Nanobody recognition of a bacterial HIT domain protein

A tryptophan, the only one at the site considered here, sits in a loop just beyond two aspartates and a proline. The site belongs to a HIT domain-containing protein from a Xanthomonadales bacterium, and the binder is a 113-residue nanobody.

Target sequence: MTTITINPKLKADTFELGQLNGQTLLLMKNSLVPWFIVLPNTHETELFKLDKSERAKLDKNIDLLSGFLVNHFKTEKLNIATIGNIVSQMHVHIIGRCVDDPFWPGVVWGQAKKTEYKKEEVERMIQLLSHEFTNHFCKALL

Starting nanobody: DVQLQASGGGSVQAGGSLRLSCVASQNLSDFKVFGWYRQVPGSQRERVALIYSDDTEYAGSVEGRFTISRDNAKNSIYLQMNNLKPEDSAVYYCRASPWPSYWGQGTQVTVSS

The predicted pose of the binder on its target:
Amino acid sequence: MTTITINPKLKADTFELGQLNGQTLLLMKNSLVPWFIVLPNTHETELFKLDKSERAKLDKNIDLLSGFLVNHFKTEKLNIATIGNIVSQMHVHIIGRCVDDPFWPGVVWGQAKKTEYKKEEVERMIQLLSHEFTNHFCKALL
Amino acid sequence: DVQLQASGGGSVQAGGSLRLSCVASQNLSDFKVFGWYRQVPGSQRERVALIYSDDTEYAGSVEGRFTISRDNAKNSIYLQMNNLKPEDSAVYYCRASPWPSYWGQGTQVTVSS
């Protein structure tokens, strides 16, 4: 069983929501778009080296979060990426995009535009994830 | 559900001005992003203006002529349109974005030469 520590920059930039199928689920501190990050349980930094069992969990979580985004945020397009140039720890972004979001048609990375979440909005996100994924999501203690 | 009521459209000659209003059924502080969009029949909606936090953005075709603003006390978003041109003729829609995004009903703007 691989134990991971969340990279300090990821920790500073996100709310830790909990675990989805045993993988860490984070929410980026920018409420302009619903922006999740999933951390697989690995010390590998490149996706092609990820153990097949852990990769299968990651793939399932990407699908679950994609469906969640479409159902609850009326997402029109998903952006899914891993970009390790600053933070080498393996982390996968799953982002709900709309043609009318402030970043469209560009990418969300490297942009100054942001709006903060209110505490109650993050709590509502956790409640929604818990309801949607009752047997798969374990919330973090905040 | 959130309802958005857009108004203020009409007919005007080129060079004229109009002010569009969009009234929300909920407190504006519950939303993150507001926008005005326009559509000519048979085309995709074009983003005209955005306001989020205290920042504004405009389409290049309207920059310097249009101003988006909000009045939290009146639950309203405005689009002041100055120096109107025939190519500004369209149905204008307002949008508010929290979960999920909402669209207002359109208001017609017609600019005659």
């Amino acid at each position: 069983m691989t134990t991971i520590t969340i990279n300090p920059k990821l920790k500073a930039d996100t709310f830790e929501l909990g675990q989805l199928n045993g993988q860490t689920l984070l929410l980026m501190k920018n409420s302009l778009v619903p922006w999740f990050i999933v951390l697989p349980n690995t010390h590998e930094t490149e996706l092609f080296k990820l153990d097949k069992s852990e990769r299968a969990k990651l793939d399932k979580n990407i699908d679950l979060l994609s469906g969640f985004l479409v159902n609850h945020f009326k997402t029109e397009k998903l952006n899914i990426a891993t970009i390790g140039n600053i933070v080498s720890q393996m982390h996968v972004h799953i982002i709900g995009r709309c043609v009318d979001d402030p970043f469209w048609p560009g990418v969300v990375w490297g942009q100054a535009k942001k709006t903060e979440y209110k505490k109650e909005e993050v709590e509502r996100m956790i409640q929604l994830l818990s309801h949607e994924f009752t047997n798969h999501f374990c919330k973090a203690l905040l | 559900d959130v309802q958005l009521q857009a108004s203020g459209g009409g007919s005007v000659q080129a060079g004229g001005s109009l002010r569009l209003s969009c009234v929300a059924s909920q407190n504006l502080s519950d939303f993150k992003v507001f926008g005005w969009y326009r559509q000519v029949p048979g085309s995709q909606r074009e983003r005209v203006a955005l306001i989020y936090s205290d920042d504004t953005e405009y389409a290049g075709s309207v920059e310097g002529r249009f101003t988006i603003s909000r009045d939290n006390a009146k639950n309203s978003i405005y689009l002041q349109m100055n120096n109107l041109k025939p190519e500004d003729s369209a149905v204008y829609y307002c949008r508010a974005s929290p979960w999920p995004s909402y669209w207002g009903q359109g208001t017609q703007v017609t600019v005659s030469s």

Every structure and binding outcome here is computed, not measured. Numbering runs sequentially along each chain and follows no antibody scheme. All swaps are in the nanobody, and each variant is built on and compared with the best design so far.

1. L50Y puts a phenol in CDR2. The starting design has no reliable placement on the target, so L50 has no known partners. Predicted affinity is lower. The variant also lacks a defined binding mode, which leaves the loss unexplained, and leucine stays.

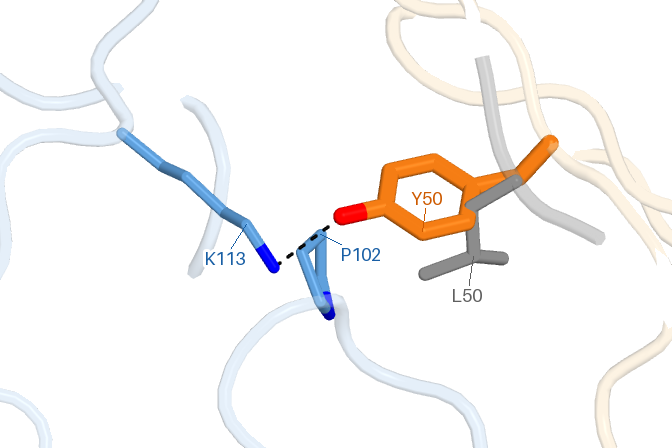
L50Y near target P102 and K113, with the old side chain in gray, the new one in orange and target residues in blue. In every panel, a dashed line is a polar contact in that particular model; the discussion ignores those that don't recur across predictions.

2. K32L+R95D removes a positive charge from CDR1 and reverses one in CDR3, neither with assignable contacts yet. Computed binding goes down. The complex remains uncertain and the swaps cannot be judged separately, so both basic residues are retained.

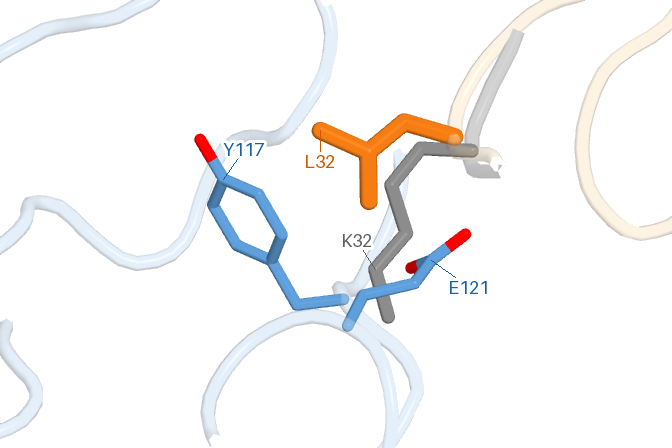
K32L beside target Y117 and E121, with the old binder overlaid on the new pose.

3. S29D+V33I alters two CDR1 residues whose partners are likewise unknown. The pair is predicted to strengthen binding and becomes the best design so far. The nanobody now takes a definite position: D29 hydrogen-bonds through its backbone to target K118, and I33 rests against target L32 and P102. Isoleucine's extra carbon may fill out this nonpolar contact, and aspartate may suit the nearby lysine, but neither can be credited alone.

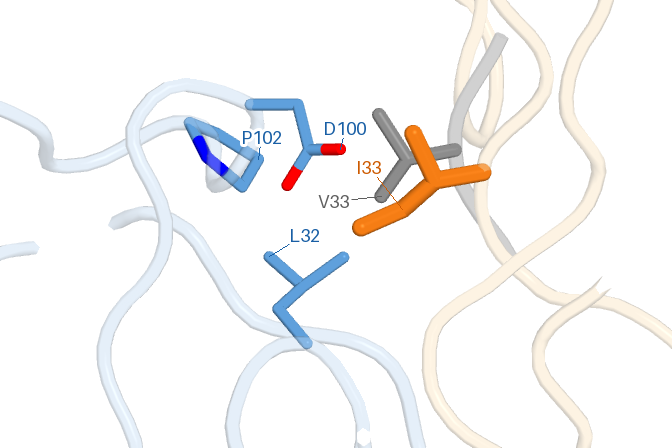
V33I with target L32, D100 and P102.

4. E57T+W99I replaces a CDR2 glutamate that forms a salt bridge with target K113, and a CDR3 tryptophan that lies against target F73, R124 and M125. Predicted affinity is much lower, and the pair is dropped. The model can no longer place the nanobody with confidence. Threonine has no charge and isoleucine lacks the indole's broad face, so either loss, or both, could be responsible.

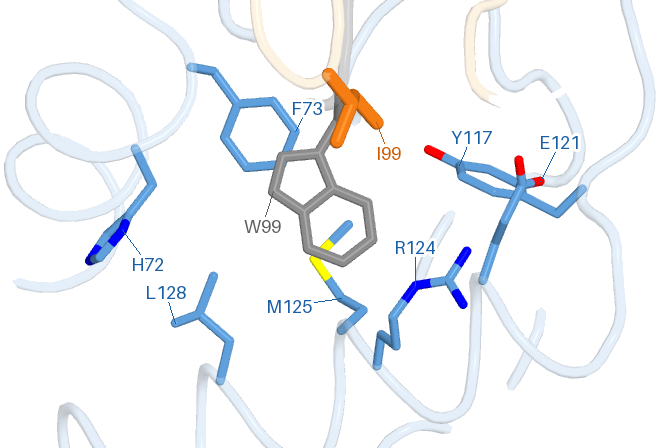
W99I among target F73, Y117, E121, R124 and M125.

5. E57Y changes only the glutamate paired with target K113. This variant is expected to be a far weaker binder, so E57 remains. No dependable complex emerges. Tyrosine can hydrogen-bond but is neutral and bulky, which suggests that the charge pair helps fix CDR2 in place.

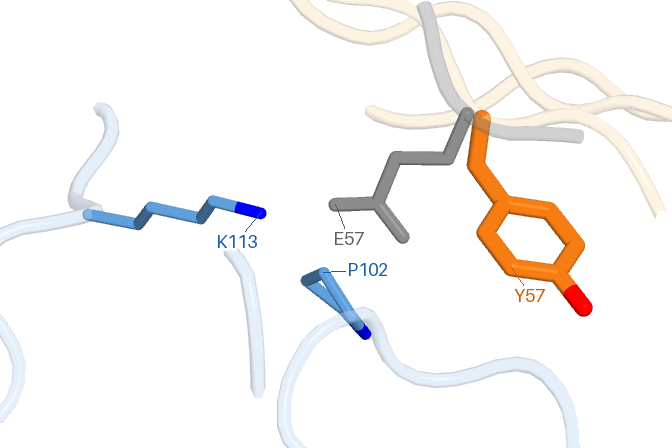
E57Y near target P102 and K113.

6. K32G removes a CDR1 side chain. The lysine contacts target S31 and T115, hydrogen-bonds to the backbone of target E116 and forms a salt bridge with target E121. The swap is predicted to be strongly deleterious and is discarded. The binding mode becomes undefined, probably because glycine supplies neither the long aliphatic stem nor the charged tip that served these partners.

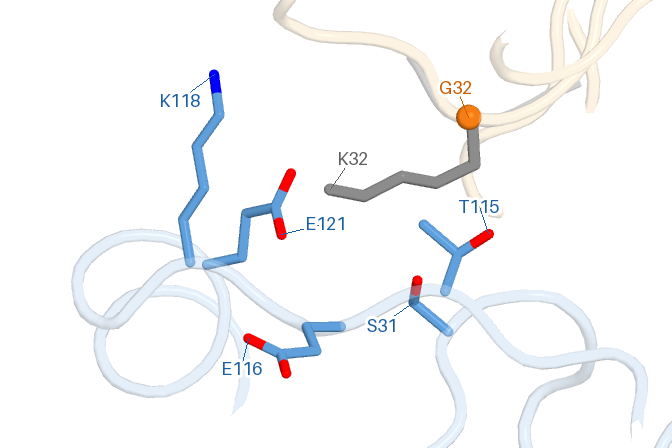
K32G, overlaid on the earlier design's pose, with target S31, T115, E116 and E121.

7. P98I exchanges a CDR3 proline, which touches target L32, for a branched aliphatic residue. Computed binding goes down, and proline is kept. With no trustworthy structure to inspect, the cause is uncertain. Isoleucine may give up the ring's restraint on the loop without adding useful contact.

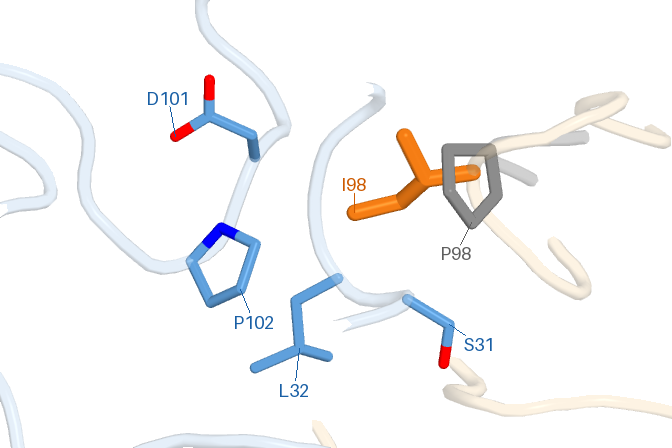
P98I with target S31, L32, D101 and P102.

8. I33L+E57S moves the branch point of the CDR1 residue touching target L32 and P102, and shortens the CDR2 partner of target K113. The combination is predicted to weaken binding greatly and is not adopted. The nanobody again has no settled position. Given variant 5, losing the salt bridge could be enough, so tolerance for leucine at 33 remains unknown.

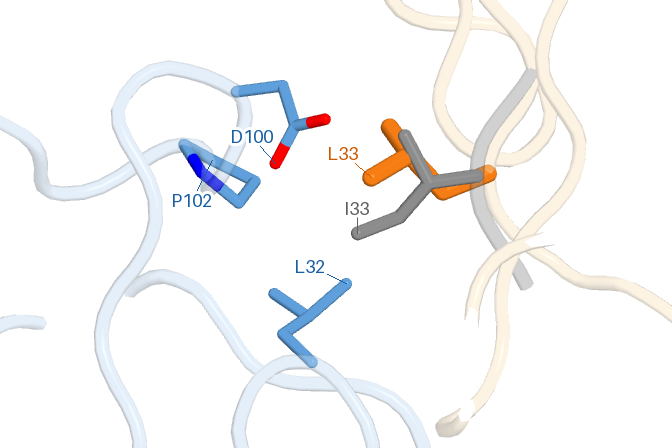
I33L, overlaid on the earlier design's pose, with target L32, D100 and P102.

9. P98G turns the CDR3 proline beside target L32 into the most flexible residue. Predicted affinity is far lower, and the swap is set aside. No credible complex is obtained. Glycine presumably loosens the loop while removing its nonpolar contact at this position.

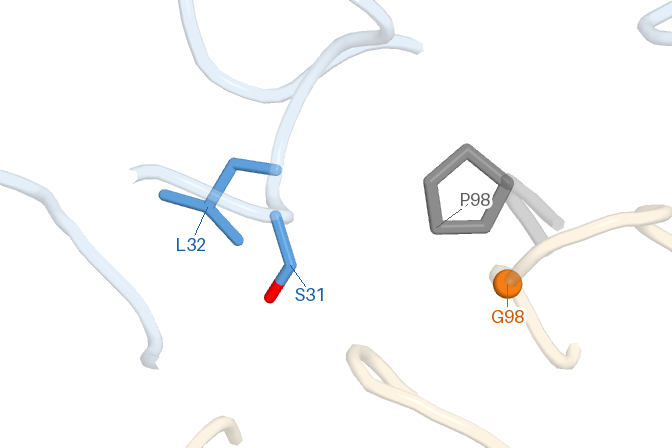
P98G near target S31 and L32.

10. P98F substitutes an aromatic side chain for the same proline and its contact with target L32. Computed binding goes up sharply, making this the best design so far. F98 lies against target Y117 and E121, while neighboring W99 gains contact with target S31 and hydrogen bonds to the backbone of target S31 and L32. The flat ring seems to reach a surface that proline, isoleucine and glycine cannot use, and the loop may resettle around it.

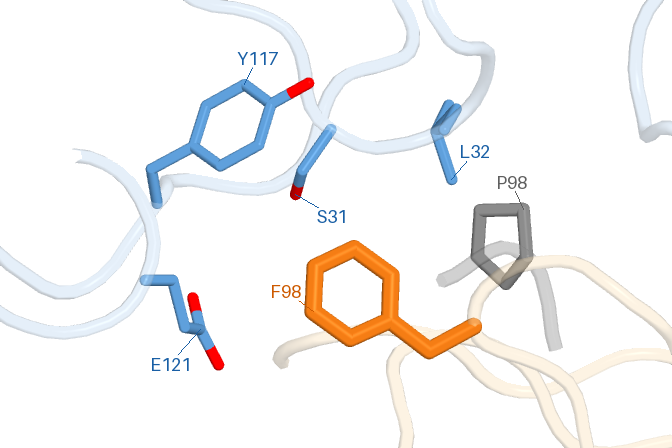
P98F with target S31, L32, Y117 and E121.

11. S53G+P100Y changes a CDR2 serine that grazes target K114 and T115, and a CDR3 proline that touches target K74. The pair is predicted to be beneficial and is carried forward. G53 only brushes target T115, whereas Y100 contacts both F73 and K74 of the target. F98 now reaches target M125, and W99 meets target L27 and F36. In exchange, W99 loses its contact and hydrogen bond with target S31, and R95 its salt bridge with target D100. Broader hydrophobic burial of CDR3 is a plausible explanation, although neither swap is tested alone.

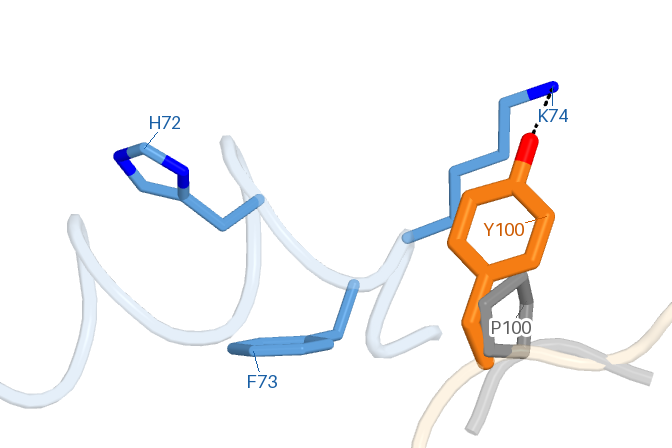
P100Y beside target H72, F73 and K74.

12. D29S+G53L restores the original CDR1 serine, where the backbone bonds to target K118, and enlarges the CDR2 glycine at the edge of target T115. Predicted affinity is much lower, so D29 and G53 stay. S29 keeps the backbone bond, and L53 presses on target T115, displacing the contact Y52 had there. W99 gains a hydrogen bond to the backbone of target S31 and touches target V33, but leaves target L27, while F98 leaves target M125. Leucine may wedge the nanobody away from its earlier fit, though the lost negative charge near the lysine could also matter.

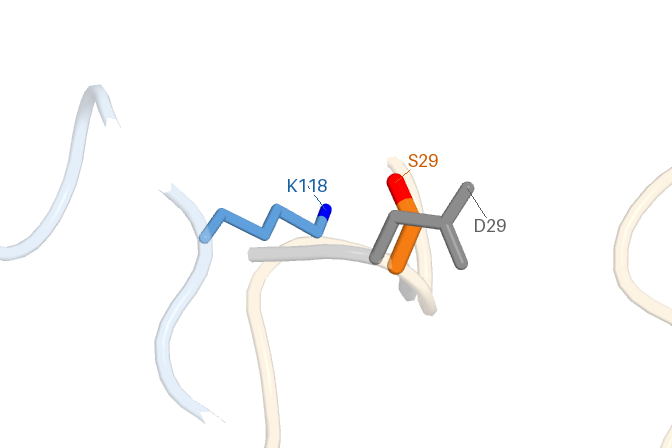
D29S next to target K118.

13. K32A+R95E truncates the CDR1 lysine engaging target S31, E116 and E121, and reverses the charge of the CDR3 arginine that lies against target D100 and bonds to its backbone. The variant is expected to be a much weaker binder and is abandoned. Its placement is no longer reliable. As in variant 6, the lysine's interactions are forfeited, and glutamate beside a target aspartate may add repulsion.

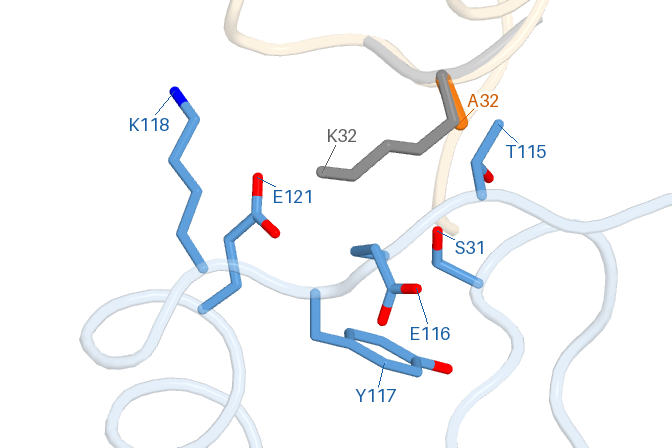
K32A, overlaid on the earlier design's pose, with target S31, T115, E116 and E121.

14. E57S+F98G removes the CDR2 charge facing target K113 and the CDR3 ring covering target Y117, E121 and M125. Computed binding goes down steeply, and neither swap is kept. The model finds no convincing arrangement. Both positions have proved sensitive to single swaps, so each loss probably contributes.

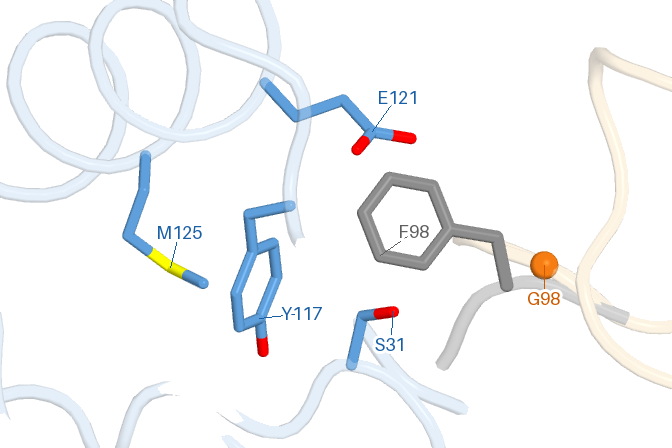
F98G with target S31, Y117, E121 and M125.

15. D55N converts an acid to an amide at a CDR2 position with no persistent target contact. The swap is predicted to be roughly neutral, and aspartate is retained. N55 also finds no lasting partner, which suggests that charge matters little here.

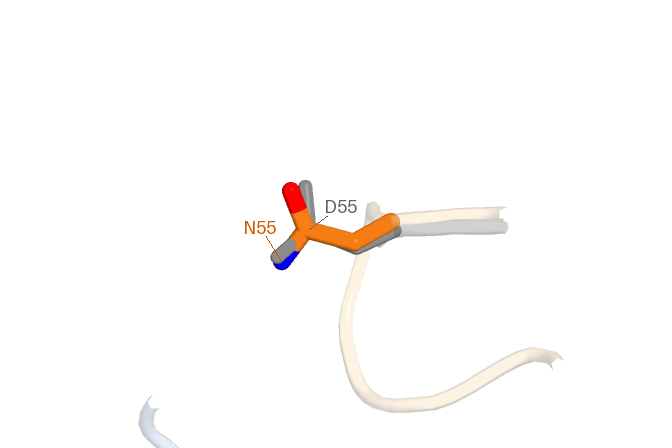
D55N, with no target residue close enough to be drawn.

The best design overall is variant 11, carrying S29D+V33I+S53G+P98F+P100Y. It has a confidently modelled interface and is predicted to bind far more strongly than the starting nanobody.

Final nanobody: DVQLQASGGGSVQAGGSLRLSCVASQNLDDFKIFGWYRQVPGSQRERVALIYGDDTEYAGSVEGRFTISRDNAKNSIYLQMNNLKPEDSAVYYCRASFWYSYWGQGTQVTVSS

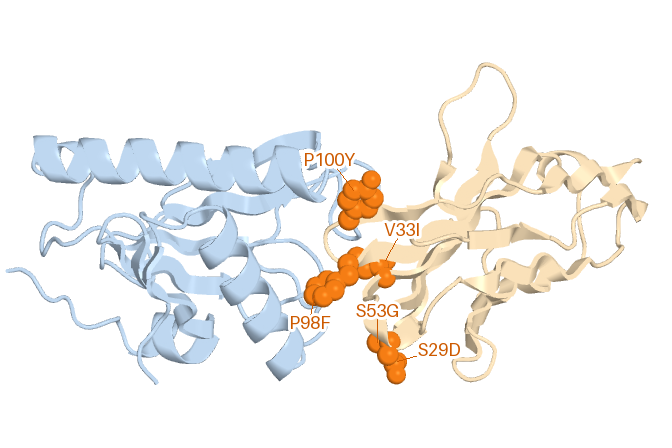
The final complex, with the target in pale blue, the binder in pale orange and side chains that differ from the start as orange spheres.

The predictions favor three consecutive aromatics in CDR3. F98 covers target Y117, E121 and M125, and Y100 meets target F73 and K74. Between them, W99 sits among target L27, P34, F36, L69, F73, Y117 and M125, and hydrogen-bonds to target Y117. Of these three choices, only phenylalanine at 98 is supported by a single swap.

Complementary charges are also favored: lysine at 32 for target E121 and the backbone of target E116, and glutamate at 57 for target K113. Other roles rest mainly on the modelled structure. I33, L50 and Y52 offer nonpolar surface to target P102, and D29 bonds through its backbone to target K118. R95 and framework Y37 and R47 hydrogen-bond to the target backbone around D100, against which framework W103 also rests.

The predictions argue against neutralizing positions 32 or 57, and against glycine or isoleucine at 98. More tentatively, they discourage a bulky residue at 53, an acid at 95 and the loss of tryptophan at 99. Position 55 appears to accept either aspartate or asparagine.